The target is a bacterial antibiotic biosynthesis monooxygenase.

Target sequence: MSELTVIVQAKAKPGKEAALEKAWRAIIAPTYNEPGCLRYLLHRAVEDPALFISIERWASKEAIDQHMATPHIQSLLKQVPDLVAGVPQIQIFESLSEGRSEKGKI

Starting antibody Fv, with the heavy and light chains each numbered sequentially: VH: QVQLVQSGAEVKKPGASVKVSCKASGYTYRLYLFHWVRQAPGQGLEWMGETFLYSDEATYNEKFKGKATMTRDTSTSTAYMELSSLRSEDTAVYYCTIMDIVERYFEYWGQGTLVTVSS VL: DIVMTQTPLSLSVTPGQPASISCRSSQSLVDSDGDSRLEWYLQKPGQSPKLLIYKASNRFSGVPDRFSGSGSGTDFTLKISRVEAEDVGVYYCFQSLELPYTFGQGTKLEIK

Predicted structure:
Amino acid sequence: MSELTVIVQAKAKPGKEAALEKAWRAIIAPTYNEPGCLRYLLHRAVEDPALFISIERWASKEAIDQHMATPHIQSLLKQVPDLVAGVPQIQIFESLSEGRSEKGKI
Amino acid sequence: QVQLVQSGAEVKKPGASVKVSCKASGYTYRLYLFHWVRQAPGQGLEWMGETFLYSDEATYNEKFKGKATMTRDTSTSTAYMELSSLRSEDTAVYYCTIMDIVERYFEYWGQGTLVTVSS
Amino acid sequence: DIVMTQTPLSLSVTPGQPASISCRSSQSLVDSDGDSRLEWYLQKPGQSPKLLIYKASNRFSGVPDRFSGSGSGTDFTLKISRVEAEDVGVYYCFQSLELPYTFGQGTKLEIK
Repeated sequence: MSELTVIVQAKAKPGKEAALEKAWRAIIAPTYNEPGCLRYLLHRAVEDPALFISIERWASKEAIDQHMATPHIQSLLKQVPDLVAGVPQIQIFESLSEGRSEKGKI
Repeated sequence: QVQLVQSGAEVKKPGASVKVSCKASGYTYRLYLFHWVRQAPGQGLEWMGETFLYSDEATYNEKFKGKATMTRDTSTSTAYMELSSLRSEDTAVYYCTIMDIVERYFEYWGQGTLVTVSS
Repeated sequence: DIVMTQTPLSLSVTPGQPASISCRSSQSLVDSDGDSRLEWYLQKPGQSPKLLIYKASNRFSGVPDRFSGSGSGTDFTLKISRVEAEDVGVYYCFQSLELPYTFGQGTKLEIK
């Protein structure tokens, strides 16, 4: 099974920007301990303090499914309805590699 | 665009069990809760319970505890509902539907599965 | 359990005329965000239910503008400004505030 890139985008409800960042940051360290997690990089939009993304690399689709079932993600998902405006967008990509440079990897 | 496809109609005798499946397709990772809704012949809609695709735990309407067991298979994006100890009053159309964790309304519905319990 | 009571339970309407369906909940449906967790669904003959209105007054995508919802708290109304033949079916109100989620009894709309 090939590695997959995942982009998760969420927009905080008005006034919930700091709370969403805190809740999302809290799952990063446990996520690094998952064997299938290759990268997990949280970002905030430069011009929109409510807009966040994670850019992620996973060993397989099975690894993504296992991640979604972890206690730390389940705990985060319980908070999402109070923190996020609209359903978080989750998109999964395969890498279109060019050459072997480390600059072509996330 | 998600599609929900349920397993076909079943005819069962009293005391038997039946397992209804509901497969979600559309290949979009979405934060959905699967819900089951019952409609007895000529009757209204009745909420039965919910499961999350990525969790082993289900939440039931108390009325259906002990009657219904709701499970899922994450790898196939499929929810299941098993009805045990069937009685004639369990004759109904059983719908699966989904509700995302934020908007909390039933956007997509399966076609329904008629379960008929007769001797 | 939150009881949802619809009136009338049956409605016969001349085409082109308005229709109004009432839904009352046994307790407030206002959530912590101030939204009323009340939806309206239509089940046409032989079909699965379809969403019409969410959060009491928001028309779902693709729903004709002749459908409108109003109300808050415990008293809600669905209105159809000009009933068409395709509007035949059973209308249900639904609350998603507290478990167990509950539907109203349904209102059957027929063309006279």

All structures and binding outcomes here came from computation, and none were measured.

The first variant changed heavy Tyr29 to Glu in CDR-H1. The tyrosine lay against the target's Lys61, Ile64, Ile90 and Ile92 and hydrogen bonded to its Asp65. The mutation was predicted to be deleterious. Glutamate only grazed target Ile90 and Gln91, probably because a negative charge is a poor match for a patch of isoleucines with an aspartate beside it.

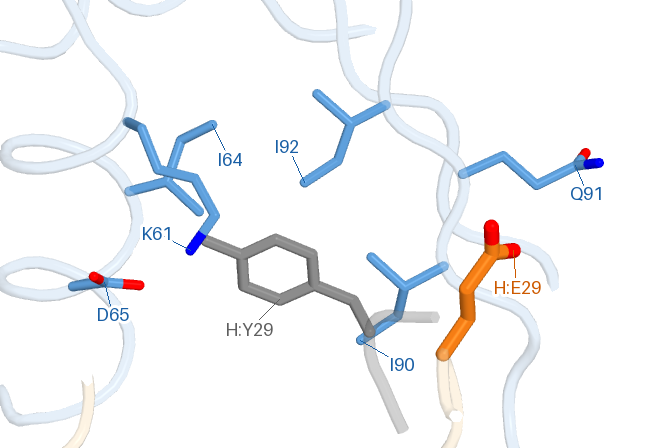
Heavy Tyr29 to Glu, with the old side chain in gray, the new one in orange, and target residues including Lys61, Asp65, Ile90 and Gln91 in blue. Only one of the repeated predictions is pictured each time, with dashes for its possible hydrogen bonds; the description keeps to bonds found in a majority of the models.

In CDR-H2, heavy Phe52 to Ile replaced a ring that rested on target Gln74 and Leu77. This variant scored below the starting design. Isoleucine made no lasting contact, and the loop's interactions shifted: heavy Leu53 picked up Leu77 and a backbone hydrogen bond to Gln74, while heavy Tyr54 lost its own bond to Gln74 and its contact with Asp65. The shorter, branched side chain apparently could not stand in for the ring.

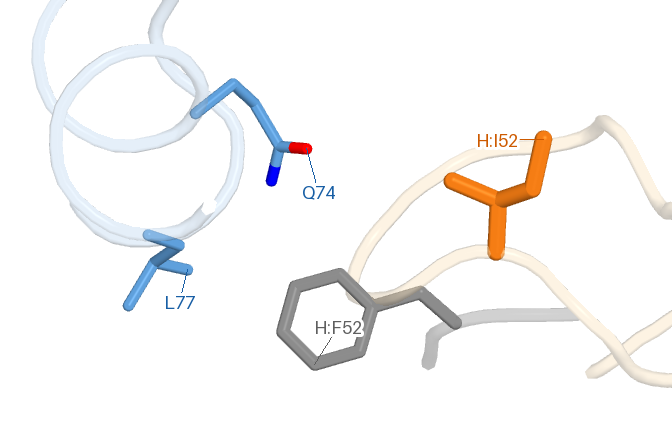
Heavy Phe52 to Ile, shown with target Gln74 and Leu77.

Next came heavy Tyr54 to Asn. This tyrosine sat against target Asp65 and Met68, and its backbone hydrogen bonded to Gln74. The variant was a far poorer predicted binder and could not be placed reliably on the target. Asparagine keeps the same backbone, so the likely cause was loss of the broad aromatic surface against the target helix.

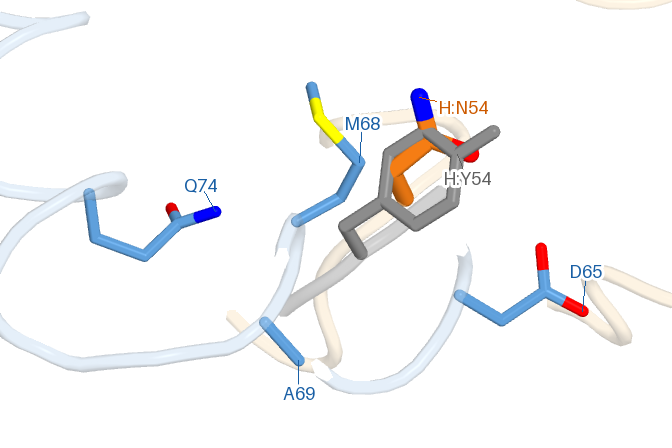
Heavy Tyr54 to Asn, near target Asp65, Met68, Ala69 and Gln74.

Heavy Val102 to Ala shortened a CDR-H3 residue that contacted Gly86 and Val87 in a target loop. It underperformed the starting design in silico. Alanine merely brushed target Val80, Gly86 and Pro88, and neighboring heavy Ile101 came away from Val80. A lone methyl group seemed too small to fill the space.

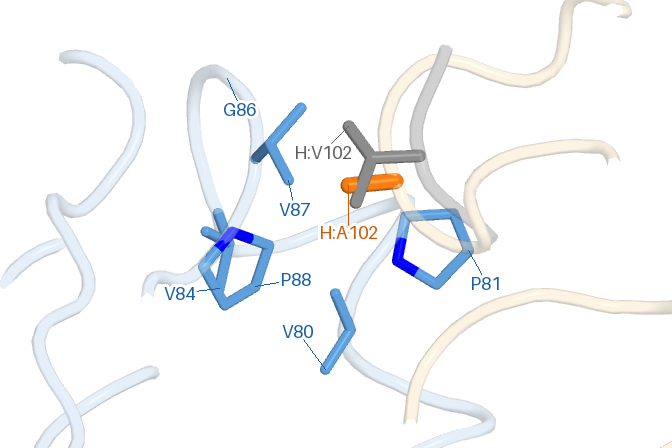
Heavy Val102 to Ala, with target Val80, Gly86, Val87 and Pro88.

Heavy Tyr29 to Trp put a larger ring in place of the one touching target Lys61, Ile64, Asp65, Ile90 and Ile92. The mutation was predicted to be roughly neutral, so the starting design remained the current lead. Tryptophan formed no consistent target contact, which suggested that the tyrosine's interactions were worth less than they looked.

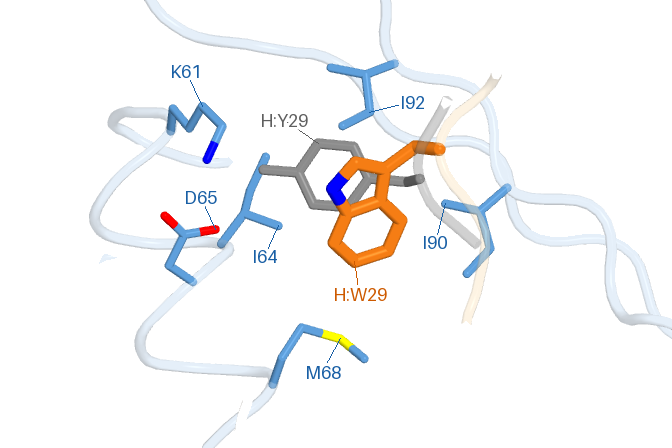
Heavy Tyr29 to Trp, with target Lys61, Ile64, Asp65, Met68, Ile90 and Ile92.

Heavy Phe52 to Met offered a flexible hydrophobic chain where the ring had met target Gln74 and Leu77. The result was a poorer predicted binder. Methionine did not settle on the target, and heavy Tyr54 and the framework residue heavy Thr74 both lost contact with Asp65. Together with the isoleucine result, this implied that hydrophobicity alone was insufficient and that the flat ring helped position CDR-H2.

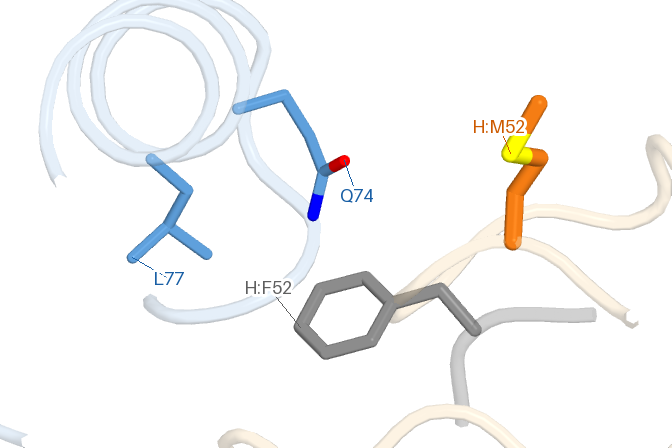
Heavy Phe52 to Met, beside target Gln74 and Leu77.

Another variant took heavy Tyr29 to Asp, again removing the ring that lay among the target isoleucines and bonded to Asp65. It scored far below the current lead, and no dependable binding arrangement emerged. Aspartate holds its charge closer to the backbone than glutamate does, perhaps leaving it less able to steer clear of the nonpolar patch and Asp65.

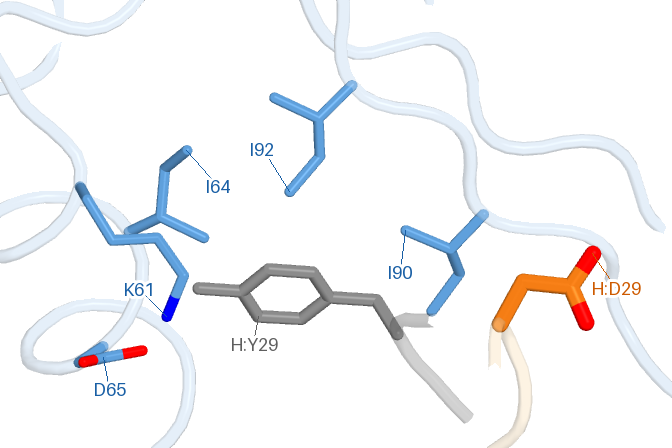
Heavy Tyr29 to Asp, with target Lys61, Ile64, Asp65, Ile90 and Ile92.

Heavy Val102 to Leu lengthened the side chain facing target Gly86 and Val87. This was predicted to be strongly deleterious. The modelled complex was too uncertain to read contacts from, but since alanine had also fared poorly, the site plausibly needed a close match in size and shape.

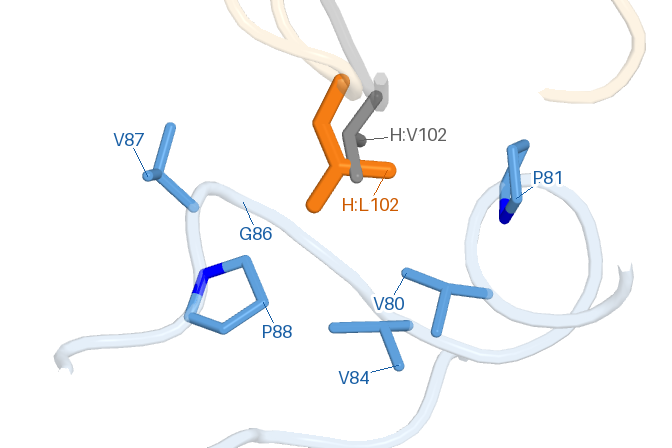
Heavy Val102 to Leu, among target Val80, Val84, Gly86, Val87 and Pro88.

With heavy Tyr29 to Ile, a branched aliphatic residue replaced the ring that spanned target Lys61, Ile64, Asp65, Ile90 and Ile92. The variant outperformed the starting design in silico and became the current lead, so later variants all carried Ile29. The isoleucine itself had no persistent target contact, but adjacent heavy Arg30 now leaned on target Ile90. The benefit may have been indirect, with a compact, uncharged residue letting CDR-H1 sit differently.

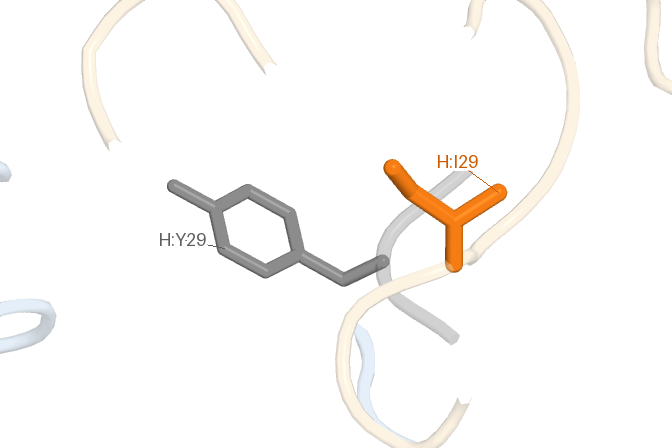
Heavy Tyr29 to Ile, with the old binder overlaid on the new pose and no target residue near enough to draw.

Heavy Val102 to Ala was then tried on this background, where the valine touched target Val84 as well as Gly86 and Val87. It scored far below the current lead. Alanine contacted only Pro88, and CDR-H1 changed too: heavy Ile29 met target Ile90 and Ile92, heavy Arg30 left Ile90 and the vicinity of Lys61, and heavy Leu31 lost Val87. Shrinking this residue appeared to alter how the whole binder was seated.

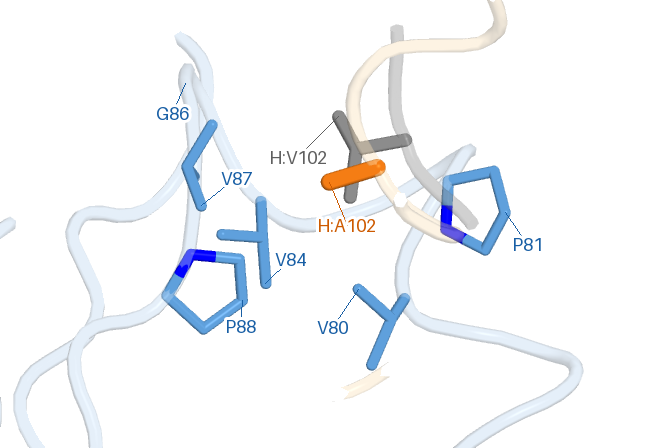
Heavy Val102 to Ala, with target Val84, Gly86, Val87 and Pro88.

Heavy Arg104 to Ser altered a CDR-H3 residue that had no regular contact with the target. The mutation was predicted to be deleterious. Serine made no contact either, yet heavy Val102 lost target Val84 and heavy Tyr54 lost its backbone hydrogen bond to Gln74. The arginine may have supported the loop's conformation, though the contacts did not show how.

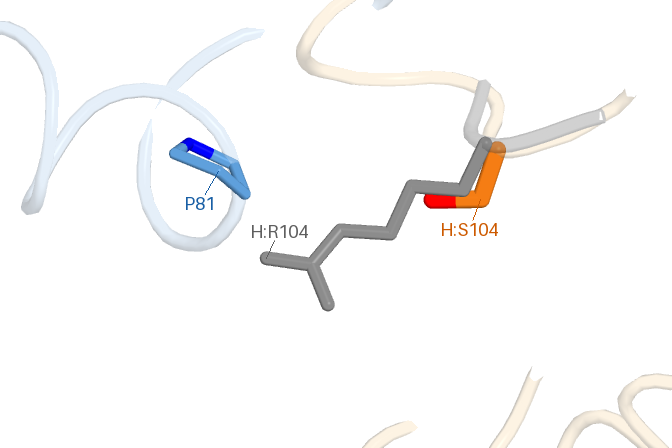
Heavy Arg104 to Ser, shown with target Pro81.

Heavy Val102 to Ile added one carbon to the residue lying on target Val84, Gly86 and Val87. It was a poorer predicted binder than the current lead. Isoleucine kept Gly86 and Val87 but traded Val84 for Val80, and heavy Arg30 slipped off target Ile90. Keeping valine's branching near the backbone may have limited the damage, but even this much extra bulk seemed unwelcome.

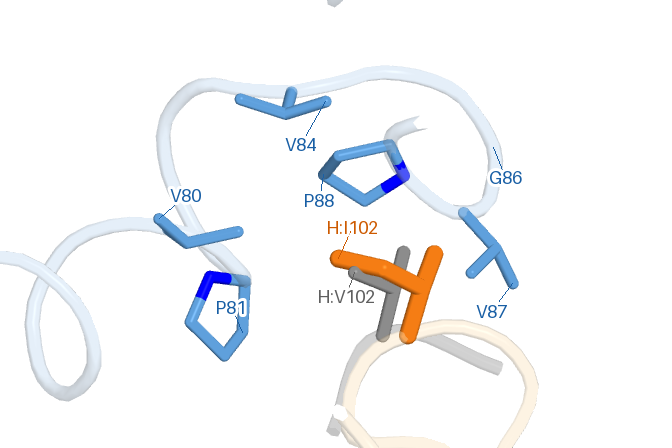
Heavy Val102 to Ile, with target Val80, Val84, Gly86 and Val87.

In CDR-H1, heavy Leu31 to Ile swapped isomers at a residue nestled among target Leu77, Val87, Pro88 and Ile90. The variant underperformed by a wide margin in silico. Isoleucine retained Leu77 and Ile90 but no longer reached Val87 or Pro88, while heavy Arg30 lost Ile90 and heavy Val102 lost Val84. Leucine branches farther from the backbone, and that shape probably let it bridge the target's helix, loop and strand.

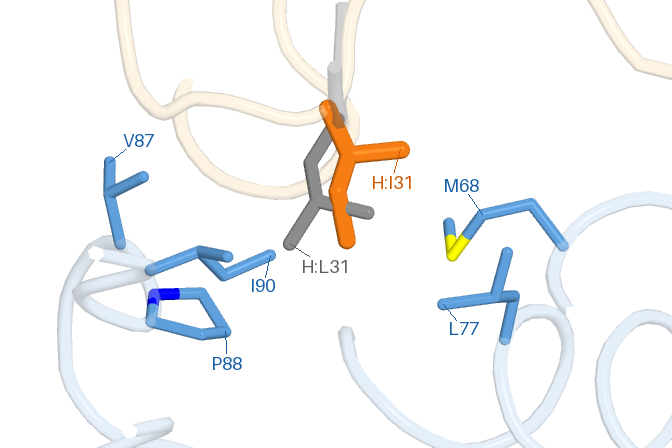
Heavy Leu31 to Ile, surrounded by target Met68, Leu77, Val87, Pro88 and Ile90.

Heavy Asp100 to Leu made a CDR-H3 residue hydrophobic where it touched target Val87. The prediction was that this would be strongly deleterious. Leucine still touched Val87, and heavy Val102 gained Pro88, but heavy Leu31 lost both Leu77 and Val87, and heavy Arg30 moved from Ile90 to Met68. The aspartate may have been shaping the binder's loops, so matching its nonpolar neighbor was no substitute.

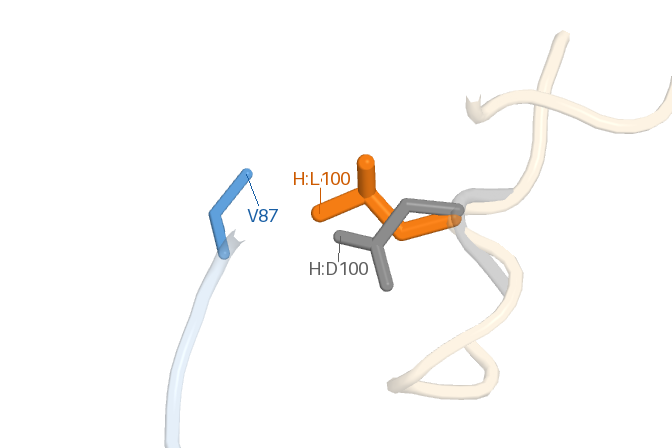
Heavy Asp100 to Leu, next to target Val87.

Heavy Ser55 to Asp introduced a charge at a CDR-H2 position that only skimmed target Gln74. It scored below the current lead. Aspartate had no stable target contact and nothing else changed notably, so the contacts left the result unexplained.

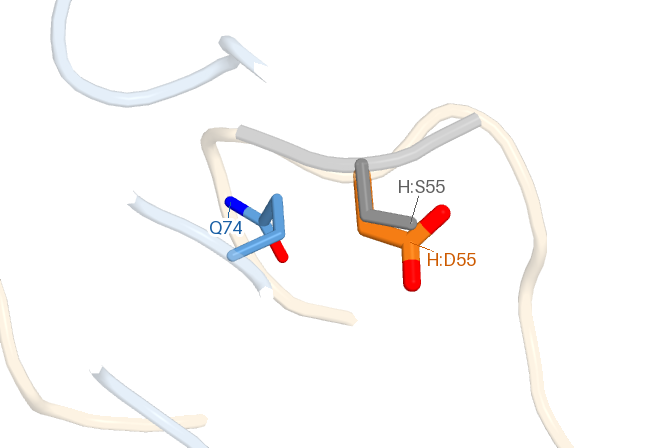
Heavy Ser55 to Asp, shown with target Gln74.

Heavy Ser55 to Arg placed the opposite charge at the same light contact with target Gln74. This variant was a much poorer predicted binder. Arginine likewise only skimmed Gln74, and heavy Arg30 lost target Ile90. With both charges disfavored, the position perhaps suited a small neutral residue for the sake of the loop itself.

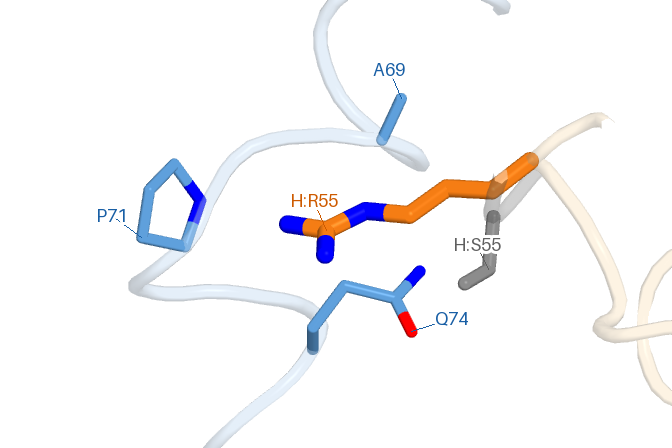
Heavy Ser55 to Arg, near target Ala69, Pro71 and Gln74.

Heavy Val102 to Phe brought a ring to the site formed by target Val84, Gly86 and Val87. It scored far below the current lead. Phenylalanine spread over target Val80, Pro81, Val84, Val87 and Pro88, heavy Glu103 gained Val87, and heavy Ile29 gained Ile90 and Ile92. However, heavy Leu31 lost Val87, and heavy Arg30 withdrew from Ile90 and Lys61. The CDR-H1 changes mirrored those seen with alanine on this background, suggesting that a misfit in either direction displaced the binder, however broad the new contacts.

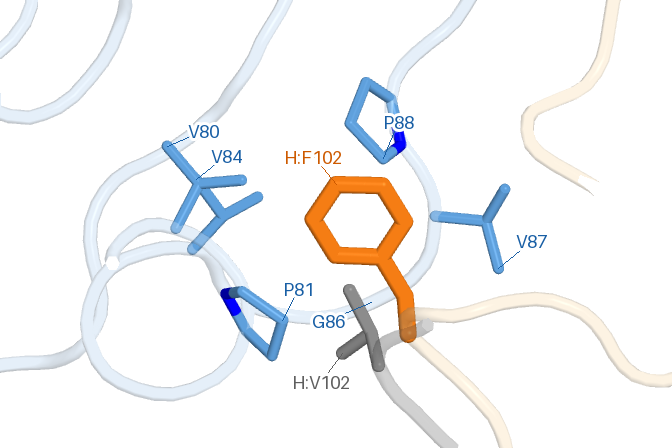
Heavy Val102 to Phe, with target Val80, Pro81, Val84, Val87 and Pro88.

Heavy Thr28 to Glu changed a CDR-H1 residue that had no sustained contact with the target. The mutation was predicted to be beneficial, and the variant became the current lead. Glutamate lay against target Ile90, while heavy Arg30 shifted from Ile90 to Met68. The longer side chain probably reached Ile90 with its methylene groups while leaving the charge exposed to solvent. No salt bridge appeared for the glutamate, so the role of its charge remained unclear.

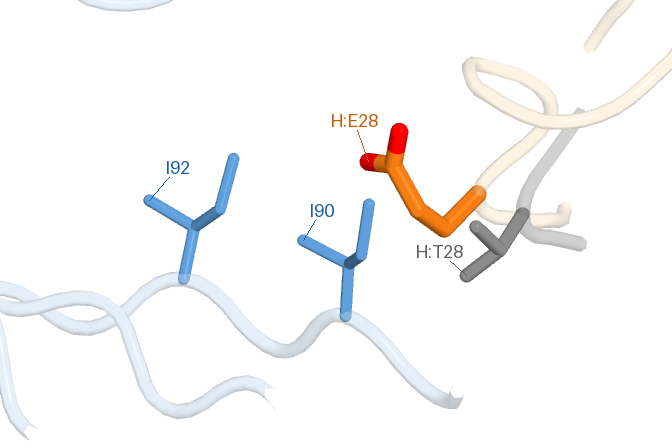
Heavy Thr28 to Glu, beside target Ile90 and Ile92.

The best design overall combined heavy Tyr29 to Ile with heavy Thr28 to Glu. It outperformed the starting design in silico, and its interface was modelled with moderate confidence.

Final sequence: VH: QVQLVQSGAEVKKPGASVKVSCKASGYEIRLYLFHWVRQAPGQGLEWMGETFLYSDEATYNEKFKGKATMTRDTSTSTAYMELSSLRSEDTAVYYCTIMDIVERYFEYWGQGTLVTVSS VL: DIVMTQTPLSLSVTPGQPASISCRSSQSLVDSDGDSRLEWYLQKPGQSPKLLIYKASNRFSGVPDRFSGSGSGTDFTLKISRVEAEDVGVYYCFQSLELPYTFGQGTKLEIK

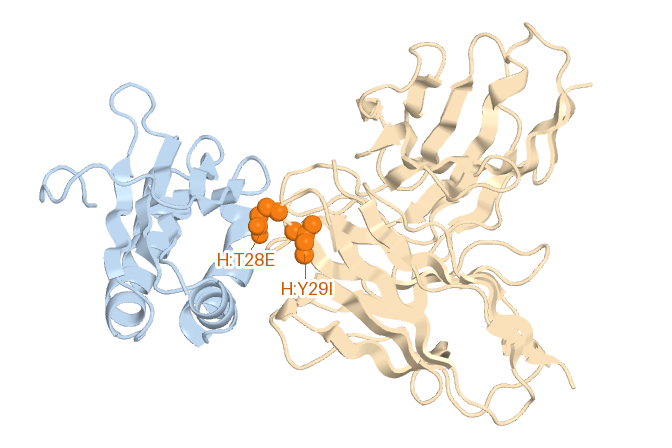
The whole final complex, with the target in pale blue, the binder in pale orange, and the side chains that differ from the start as orange spheres.

The predictions favored a binder that closely fitted the target's nonpolar surface around Leu77, Val80 and Val84 through Ile90. That meant leucine at heavy 31 and valine at heavy 102, where every smaller or larger replacement tried did worse. They also favored aromatic rings along the target's helices, with heavy Phe52 on Leu77 and heavy Tyr54 on Asp65, Met68 and Ala69, its backbone bonded to Gln74.

In CDR-H1, the preferred combination was Glu28 against target Ile90 and an uncharged residue at heavy 29, with isoleucine the best of those tried. Heavy Arg30 formed a salt bridge to target Asp65 in the final model, despite lying close to the like charge of Lys61. Heavy Ile101 on Leu77 and Val80, heavy Thr74 on Asp65, and a salt bridge from light Asp33 to target Lys13 completed the interface, but these binder residues, like Arg30, were never mutated.

The predictions argued against acidic residues at heavy 29, either charge at heavy 55, leucine in place of heavy Asp100, and serine in place of heavy Arg104. On this target they rewarded keeping the central side chains exactly as they were and adjusting the edge of CDR-H1.